The target is a bacterial cytoplasmic protein, or possibly one domain of it.

Target sequence: MDQQALIEAINQKMPFGKYAGLRLLELPEPYLVWFHSKGFPEGKLGQQLALIYEVKLNGLEGMLKPLLVPRTQG

Starting antibody Fv, with its heavy and light chains each numbered sequentially: VH: EVQLVQSGAEVKKPGSSVKVSCKASGGTFNRYGSSWVRQAPGQGLEWMGGIFSIYFGLNYAQKFQGRVTITADESTSTAYMELSSLRSEDTAVYYCARRKIGLFGLDSWGQGTLVTVSS VL: NFMLTQPHSVSESPGKTVTISCTRSSGSFDRNLVYWYQQRPGSAPTTVIYRANNRPSGVPDRFSGSIDSSSNSASLTISGLKTEDEADYYCQSFDILSFNMVFGGGTKLTVL

All structures and binding effects described here are inferred by computation, not observed.

What does heavy p.Phe56Glu/light p.Leu33Arg do to the starting design, our first parent? Predicted affinity decreases, so the parent stays. Heavy Phe56 rests against target Met1 and Leu51, and light Leu33 against target Leu60. The variant cannot be placed reliably, but charged side chains probably suit these hydrophobic surfaces poorly.

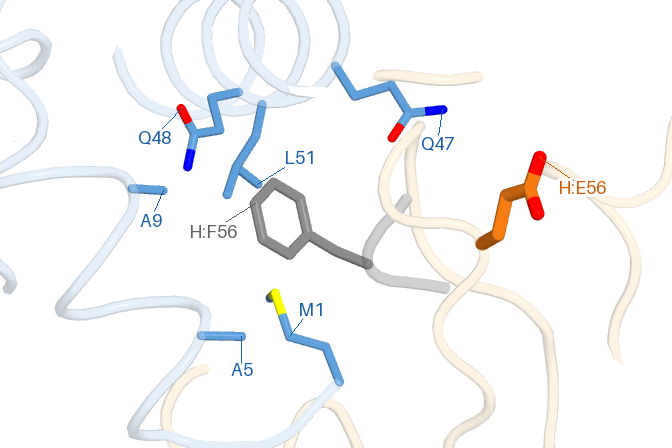
Heavy p.Phe56Glu is laid onto the parent's pose, with the old side chain gray, the new one orange, and target Met1, Gln47, Leu51 and neighbors blue. Here and below, any dashes link polar atoms that lie close in one sampled model; the text counts only contacts that most of the models share.

How does heavy p.Ile54Glu/p.Phe104Leu compare? Predicted affinity is essentially unchanged, and the parent is kept. Heavy Ile54 contacts target Gln47, whereas the glutamate only grazes target Glu54. At heavy 104, leucine covers target Asn58 and Leu60 as phenylalanine does, suggesting that this contact needs no aromatic ring.

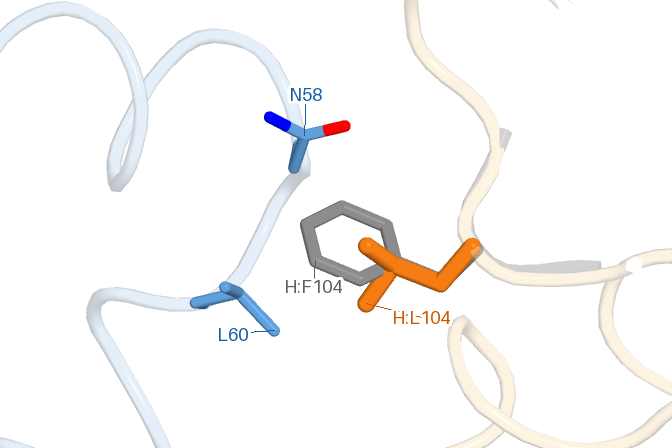
Heavy p.Phe104Leu is shown beside target Asn58 and Leu60, with the parent laid onto the new pose.

What follows from heavy p.Leu58Phe/light p.Asp30His? The modelled interface improves greatly, and this variant becomes the parent. Light Asp30 contacts only target Leu60; histidine keeps that contact, reaches target Met63 and hydrogen-bonds to the backbone of target Gly59. Heavy 58 meanwhile loses its backbone hydrogen bond with target Met1. The contacts suggest a benefit from the histidine, although the trial does not separate the substitutions.

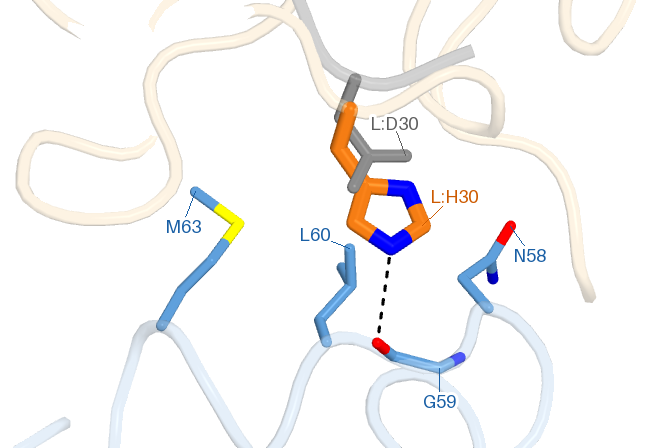
Light p.Asp30His is shown with target Asn58, Gly59, Leu60 and Met63.

How does this parent respond to heavy p.Ile101His/light p.Leu33Pro? The modelled interaction gets weaker. Heavy Ile101 brushes target Tyr53 and Glu54, while histidine finds no steady partner. Light 33 keeps target Leu60 but trades target Met63 for Asn58, and the binder shifts. Proline restricts the backbone and may reshape this light-chain loop.

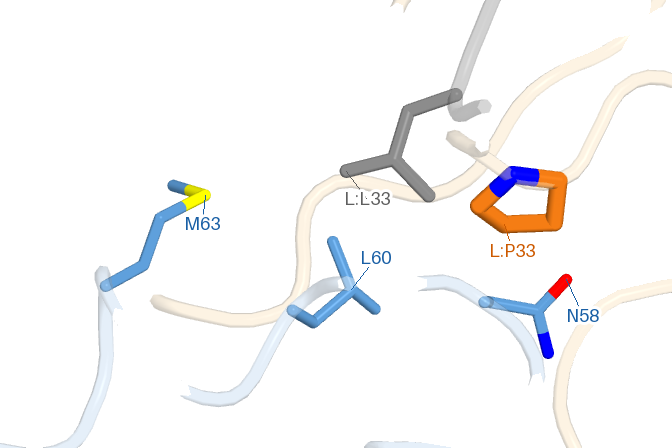
Light p.Leu33Pro is shown with target Asn58, Leu60 and Met63.

What about heavy p.Phe58Tyr/light p.Arg51Val? The pair is strongly disfavored by the calculation. Light Arg51 hydrogen-bonds to target Asn58, a link that the short, nonpolar valine side chain cannot make. Heavy 58 gives up only a marginal touch on target Met1, so the missing hydrogen bond seems the likelier cause.

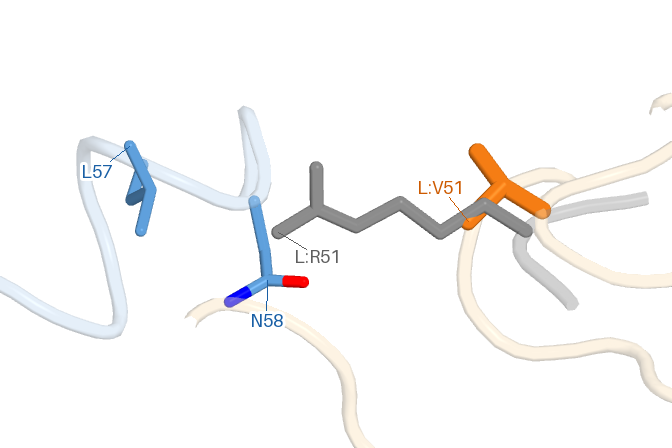
Light p.Arg51Val appears beside target Leu57 and Asn58.

Where does heavy p.Arg99Leu/light p.Arg51Gln lead? Predicted affinity decreases sharply. In the parent, heavy Arg99 forms a salt bridge with target Glu54 and light Arg51 bonds to target Asn58; the variant yields no trustworthy arrangement. Leucine has no charge to offer, and glutamine, though a hydrogen-bond donor, may lack arginine's reach.

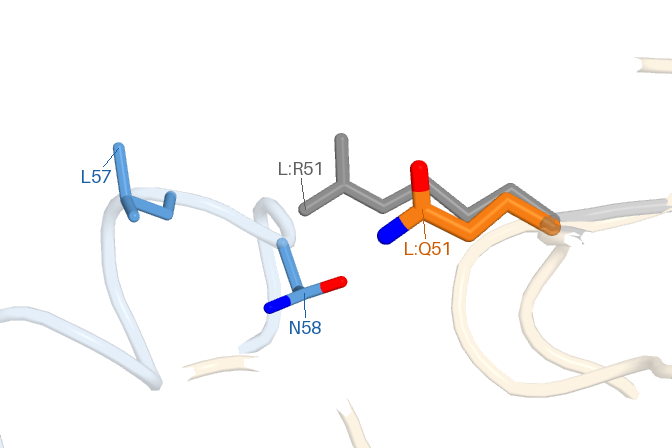
Light p.Arg51Gln is laid onto the parent's pose near target Leu57 and Asn58.

What happens with heavy p.Arg99Ser/light p.Ile96Leu? The modelled interface deteriorates severely. Serine loses the salt bridge to target Glu54, and the backbone of heavy Gly102 also loses its hydrogen bonds to target Glu54 and Asn58. Light 96 stays hydrophobic, moving from target Leu64 to Met63. The arginine may therefore both pair a charge and hold its loop, CDR-H3, in position.

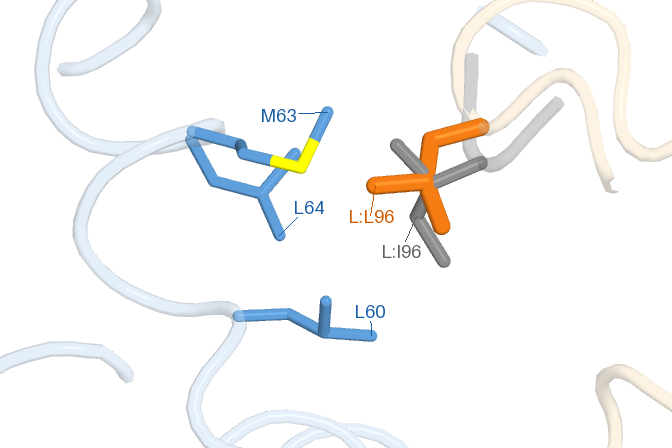
Light p.Ile96Leu is drawn with target Leu60, Met63 and Leu64.

How does heavy p.Tyr55Thr/light p.His30Phe fare? The modelled interaction gets much weaker. Heavy Tyr55 lies against target Phe40, Gln47 and Ala50, a spread that threonine is probably too small to cover. Phenylalanine lacks the ring nitrogens that let light His30 bond to the target backbone. The variant's placement is uncertain, so these explanations rest on the parent's contacts.

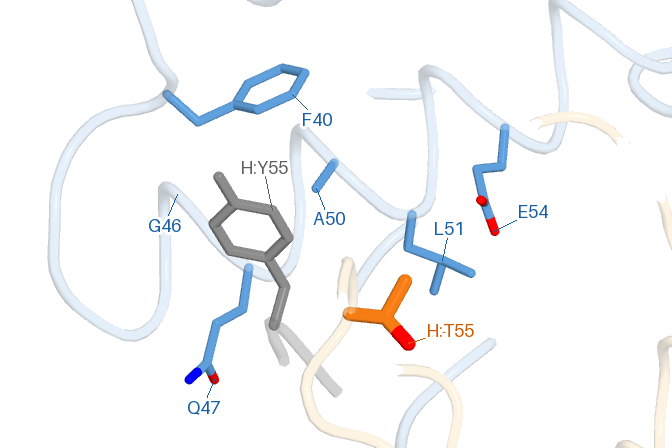
Heavy p.Tyr55Thr is shown among target residues including Phe40, Gln47 and Ala50.

And heavy p.Tyr55Val/light p.His30Phe? Predicted affinity again decreases steeply. Valine still touches target Gln47 but misses target Phe40 and Ala50. Light Phe30 preserves contact with target Leu60 and Met63, without the bond to target Gly59. Hydrophobic character alone appears insufficient at one or both positions.

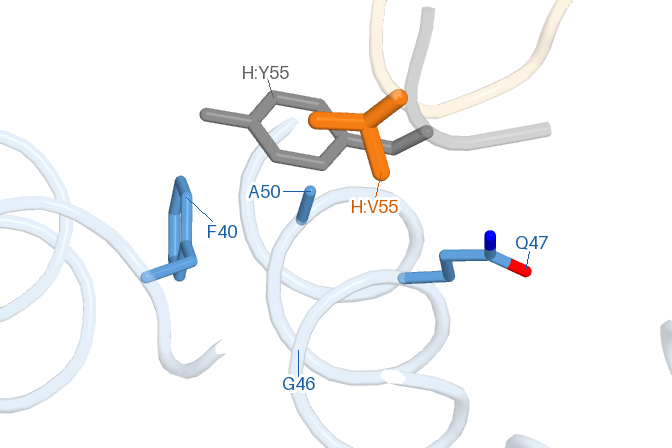
Heavy p.Tyr55Val is shown with target Phe40, Gly46, Gln47 and Ala50.

What is the effect of heavy p.Tyr55Lys/light p.Ile96Pro? The calculation heavily disfavors it. Of the tyrosine's partners, lysine retains only target Ala50, perhaps because a flexible chain cannot replace a broad ring. Proline at light 96 meets target Met63 instead of Leu64, and heavy Gly102 loses its bond to target Glu54.

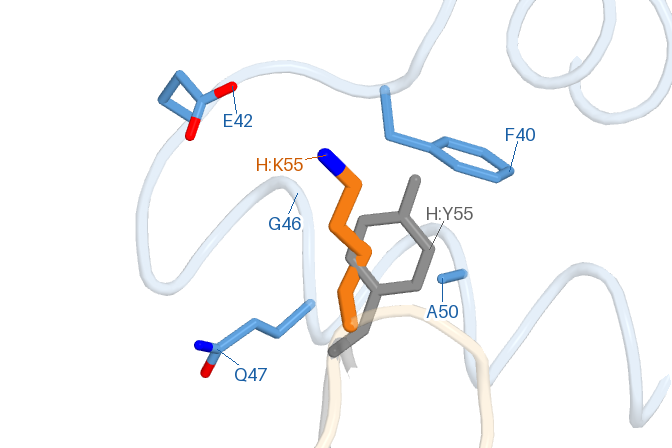
Heavy p.Tyr55Lys is drawn with target Phe40, Glu42, Gly46, Gln47 and Ala50.

What does a trial of heavy p.Tyr55Asn/light p.Arg51Leu give? The modelled interface deteriorates greatly. No dependable placement emerges, but the pair removes both the ring that meets target Phe40 and the donor that bonds to target Asn58. Either loss could contribute.

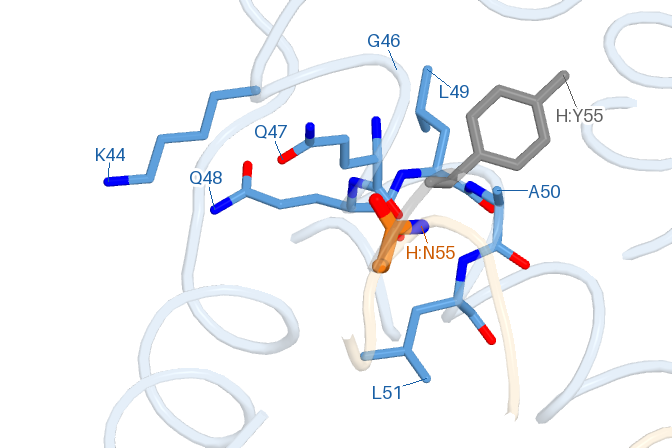
Heavy p.Tyr55Asn is laid onto the parent's pose near target residues including Lys44, Gln47 and Ala50.

How is heavy p.Gly102Ala/light p.Asn32Asp received? Predicted affinity decreases. Heavy 102 keeps its backbone bond to target Asn58 but loses the one to target Glu54. Light Asn32 bonds to the backbone of target Asn58, whereas aspartate, lacking a side-chain donor, merely skims target Met63. The binder moves and the heavy Arg99 salt bridge breaks, possibly because of the added methyl group, the lost donor or both.

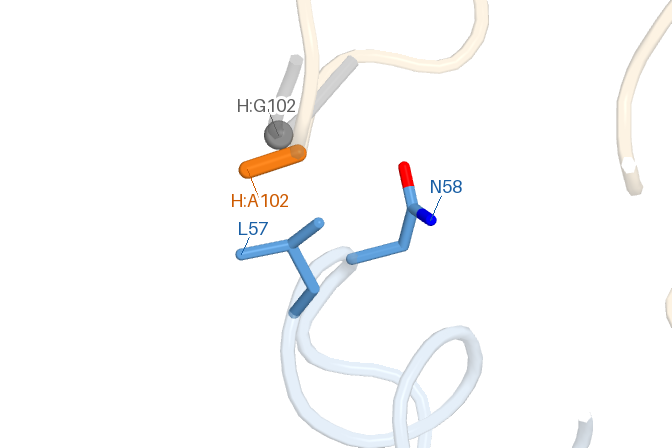
Heavy p.Gly102Ala is shown near target Leu57 and Asn58, with the parent laid onto the new pose.

What comes of heavy p.Phe56Leu/light p.His30Asn? Predicted affinity increases, and both substitutions pass into the new parent. Heavy Phe56 contacts target Met1, Gln47 and Leu51, while leucine settles along the target helix at Ala50, Leu51 and Glu54. Light Asn30 gives up target Met63 but bonds to the backbones of both target Asn58 and Gly59. A compact hydrophobe may fit the helix better, and a small amide may better match the exposed backbone; their shares are unresolved.

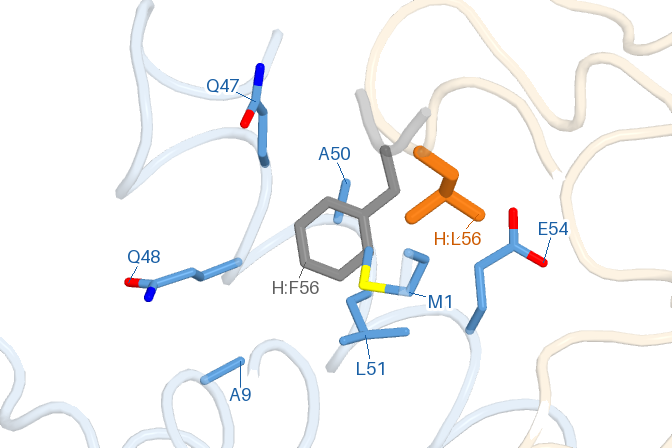
Heavy p.Phe56Leu is shown among target residues including Met1, Gln47, Ala50, Leu51 and Glu54.

What does light p.Leu33Arg/p.Leu97Ile do to this parent? The modelled interaction gets far weaker. Light 33 keeps target Leu60 but loses target Asn58, and light 97 moves from target Met63 to Gln3. Light Asn30 and Arg51 also lose their bonds to target Asn58, suggesting that a long, charged side chain at light 33 disturbs this network.

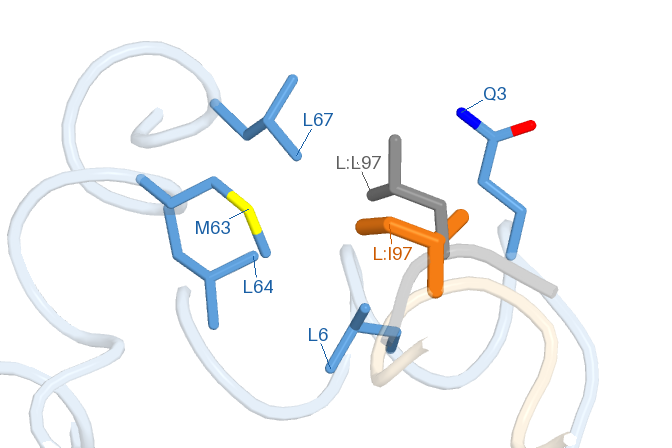
Light p.Leu97Ile is drawn with target Gln3, Leu6, Met63, Leu64 and Leu67.

How does light p.Asn30Tyr/p.Leu97Asn turn out? It is strongly disfavored by the calculation. Tyrosine leans on target Leu60 and Met63 but makes none of the bonds from light Asn30 to the target backbone. Polar light Asn97 leaves target Met63 and scarcely reaches target Met1. The binder shifts, and heavy Tyr55 parts from target Phe40 and Ala50, so the cost may extend across both chains.

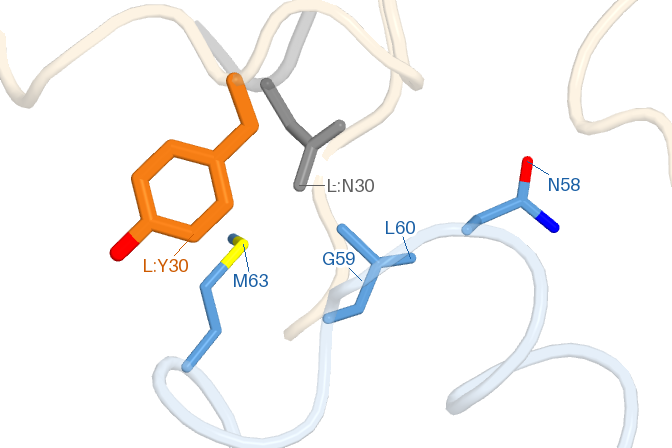
Light p.Asn30Tyr appears with target Asn58, Gly59, Leu60 and Met63.

What about heavy p.Ser34Ile/p.Phe58Leu? The modelled interaction gets stronger, making this variant the parent. Heavy 34 has no steady target contact with either side chain, and heavy 58, now leucine again, only grazes target Met1 before and after. The contacts do not explain the gain.

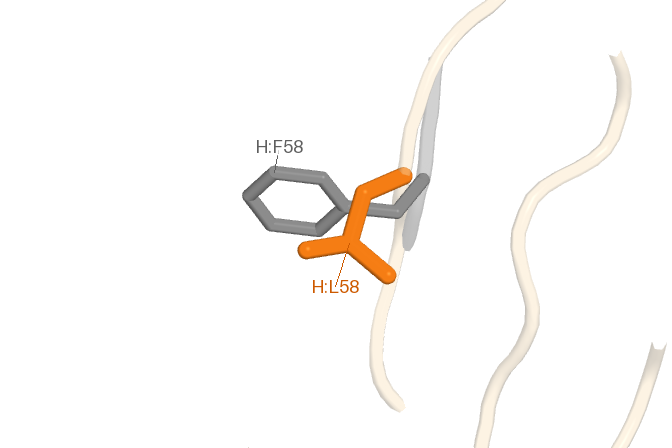
Heavy p.Phe58Leu is shown with no target residue close enough to draw.

What results from heavy p.Arg99Pro/light p.Asn54Lys? Predicted affinity decreases greatly, and the parent stays. Proline removes the salt bridge to target Glu54 and, as with serine, heavy Gly102 loses its backbone bonds. Light 54 has no steady target contact in either form, so the heavy substitution is the more plausible cause.

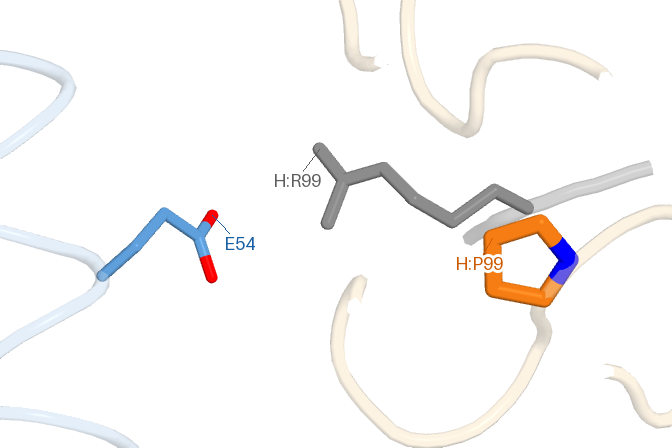
Heavy p.Arg99Pro is shown beside target Glu54.

The best design of the series differs from the start by heavy p.Ser34Ile/p.Phe56Leu and light p.Asp30Asn, and its predicted affinity is far higher.

Its sequence is: VH: EVQLVQSGAEVKKPGSSVKVSCKASGGTFNRYGISWVRQAPGQGLEWMGGIFSIYLGLNYAQKFQGRVTITADESTSTAYMELSSLRSEDTAVYYCARRKIGLFGLDSWGQGTLVTVSS VL: NFMLTQPHSVSESPGKTVTISCTRSSGSFNRNLVYWYQQRPGSAPTTVIYRANNRPSGVPDRFSGSIDSSSNSASLTISGLKTEDEADYYCQSFDILSFNMVFGGGTKLTVL

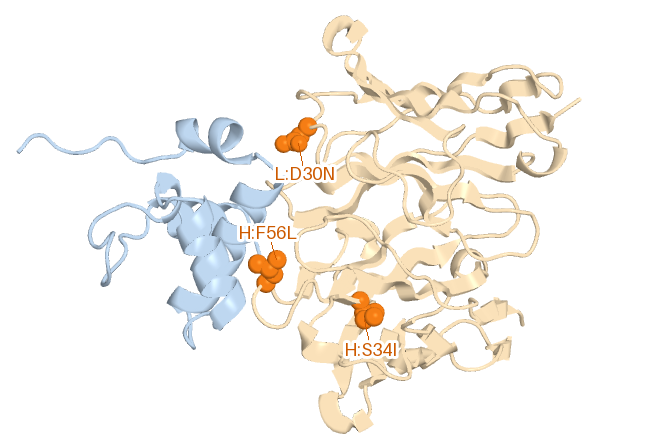
The whole final complex has the target pale blue, the binder pale orange and the side chains that differ from the start as orange spheres.

Against this target, the predictions favor a polar network centered on target Glu54, Asn58 and Gly59. Arginine at heavy 99 supplies the salt bridge, and glycine at heavy 102 offers backbone hydrogen bonds. Arginine at light 51 bonds to target Asn58, while asparagines at light 30 and 32 engage the target backbone.

Around that network, they favor tyrosine at heavy 55 against target Phe40 and Ala50, and leucine at heavy 56 along the helix. Hydrophobic side chains at light 33, 96 and 97 together cover target Leu60 and Met63, light Phe99 meets target Met1 and Leu51, and heavy 104 appears to accept phenylalanine or leucine. The calculation disfavors variants that replace either arginine, remove the heavy 55 ring, exchange the hydrogen bonds of light 30 for aromatic packing, or put charge or proline at light 33. Because every trial pairs two substitutions, each single-position preference remains an inference.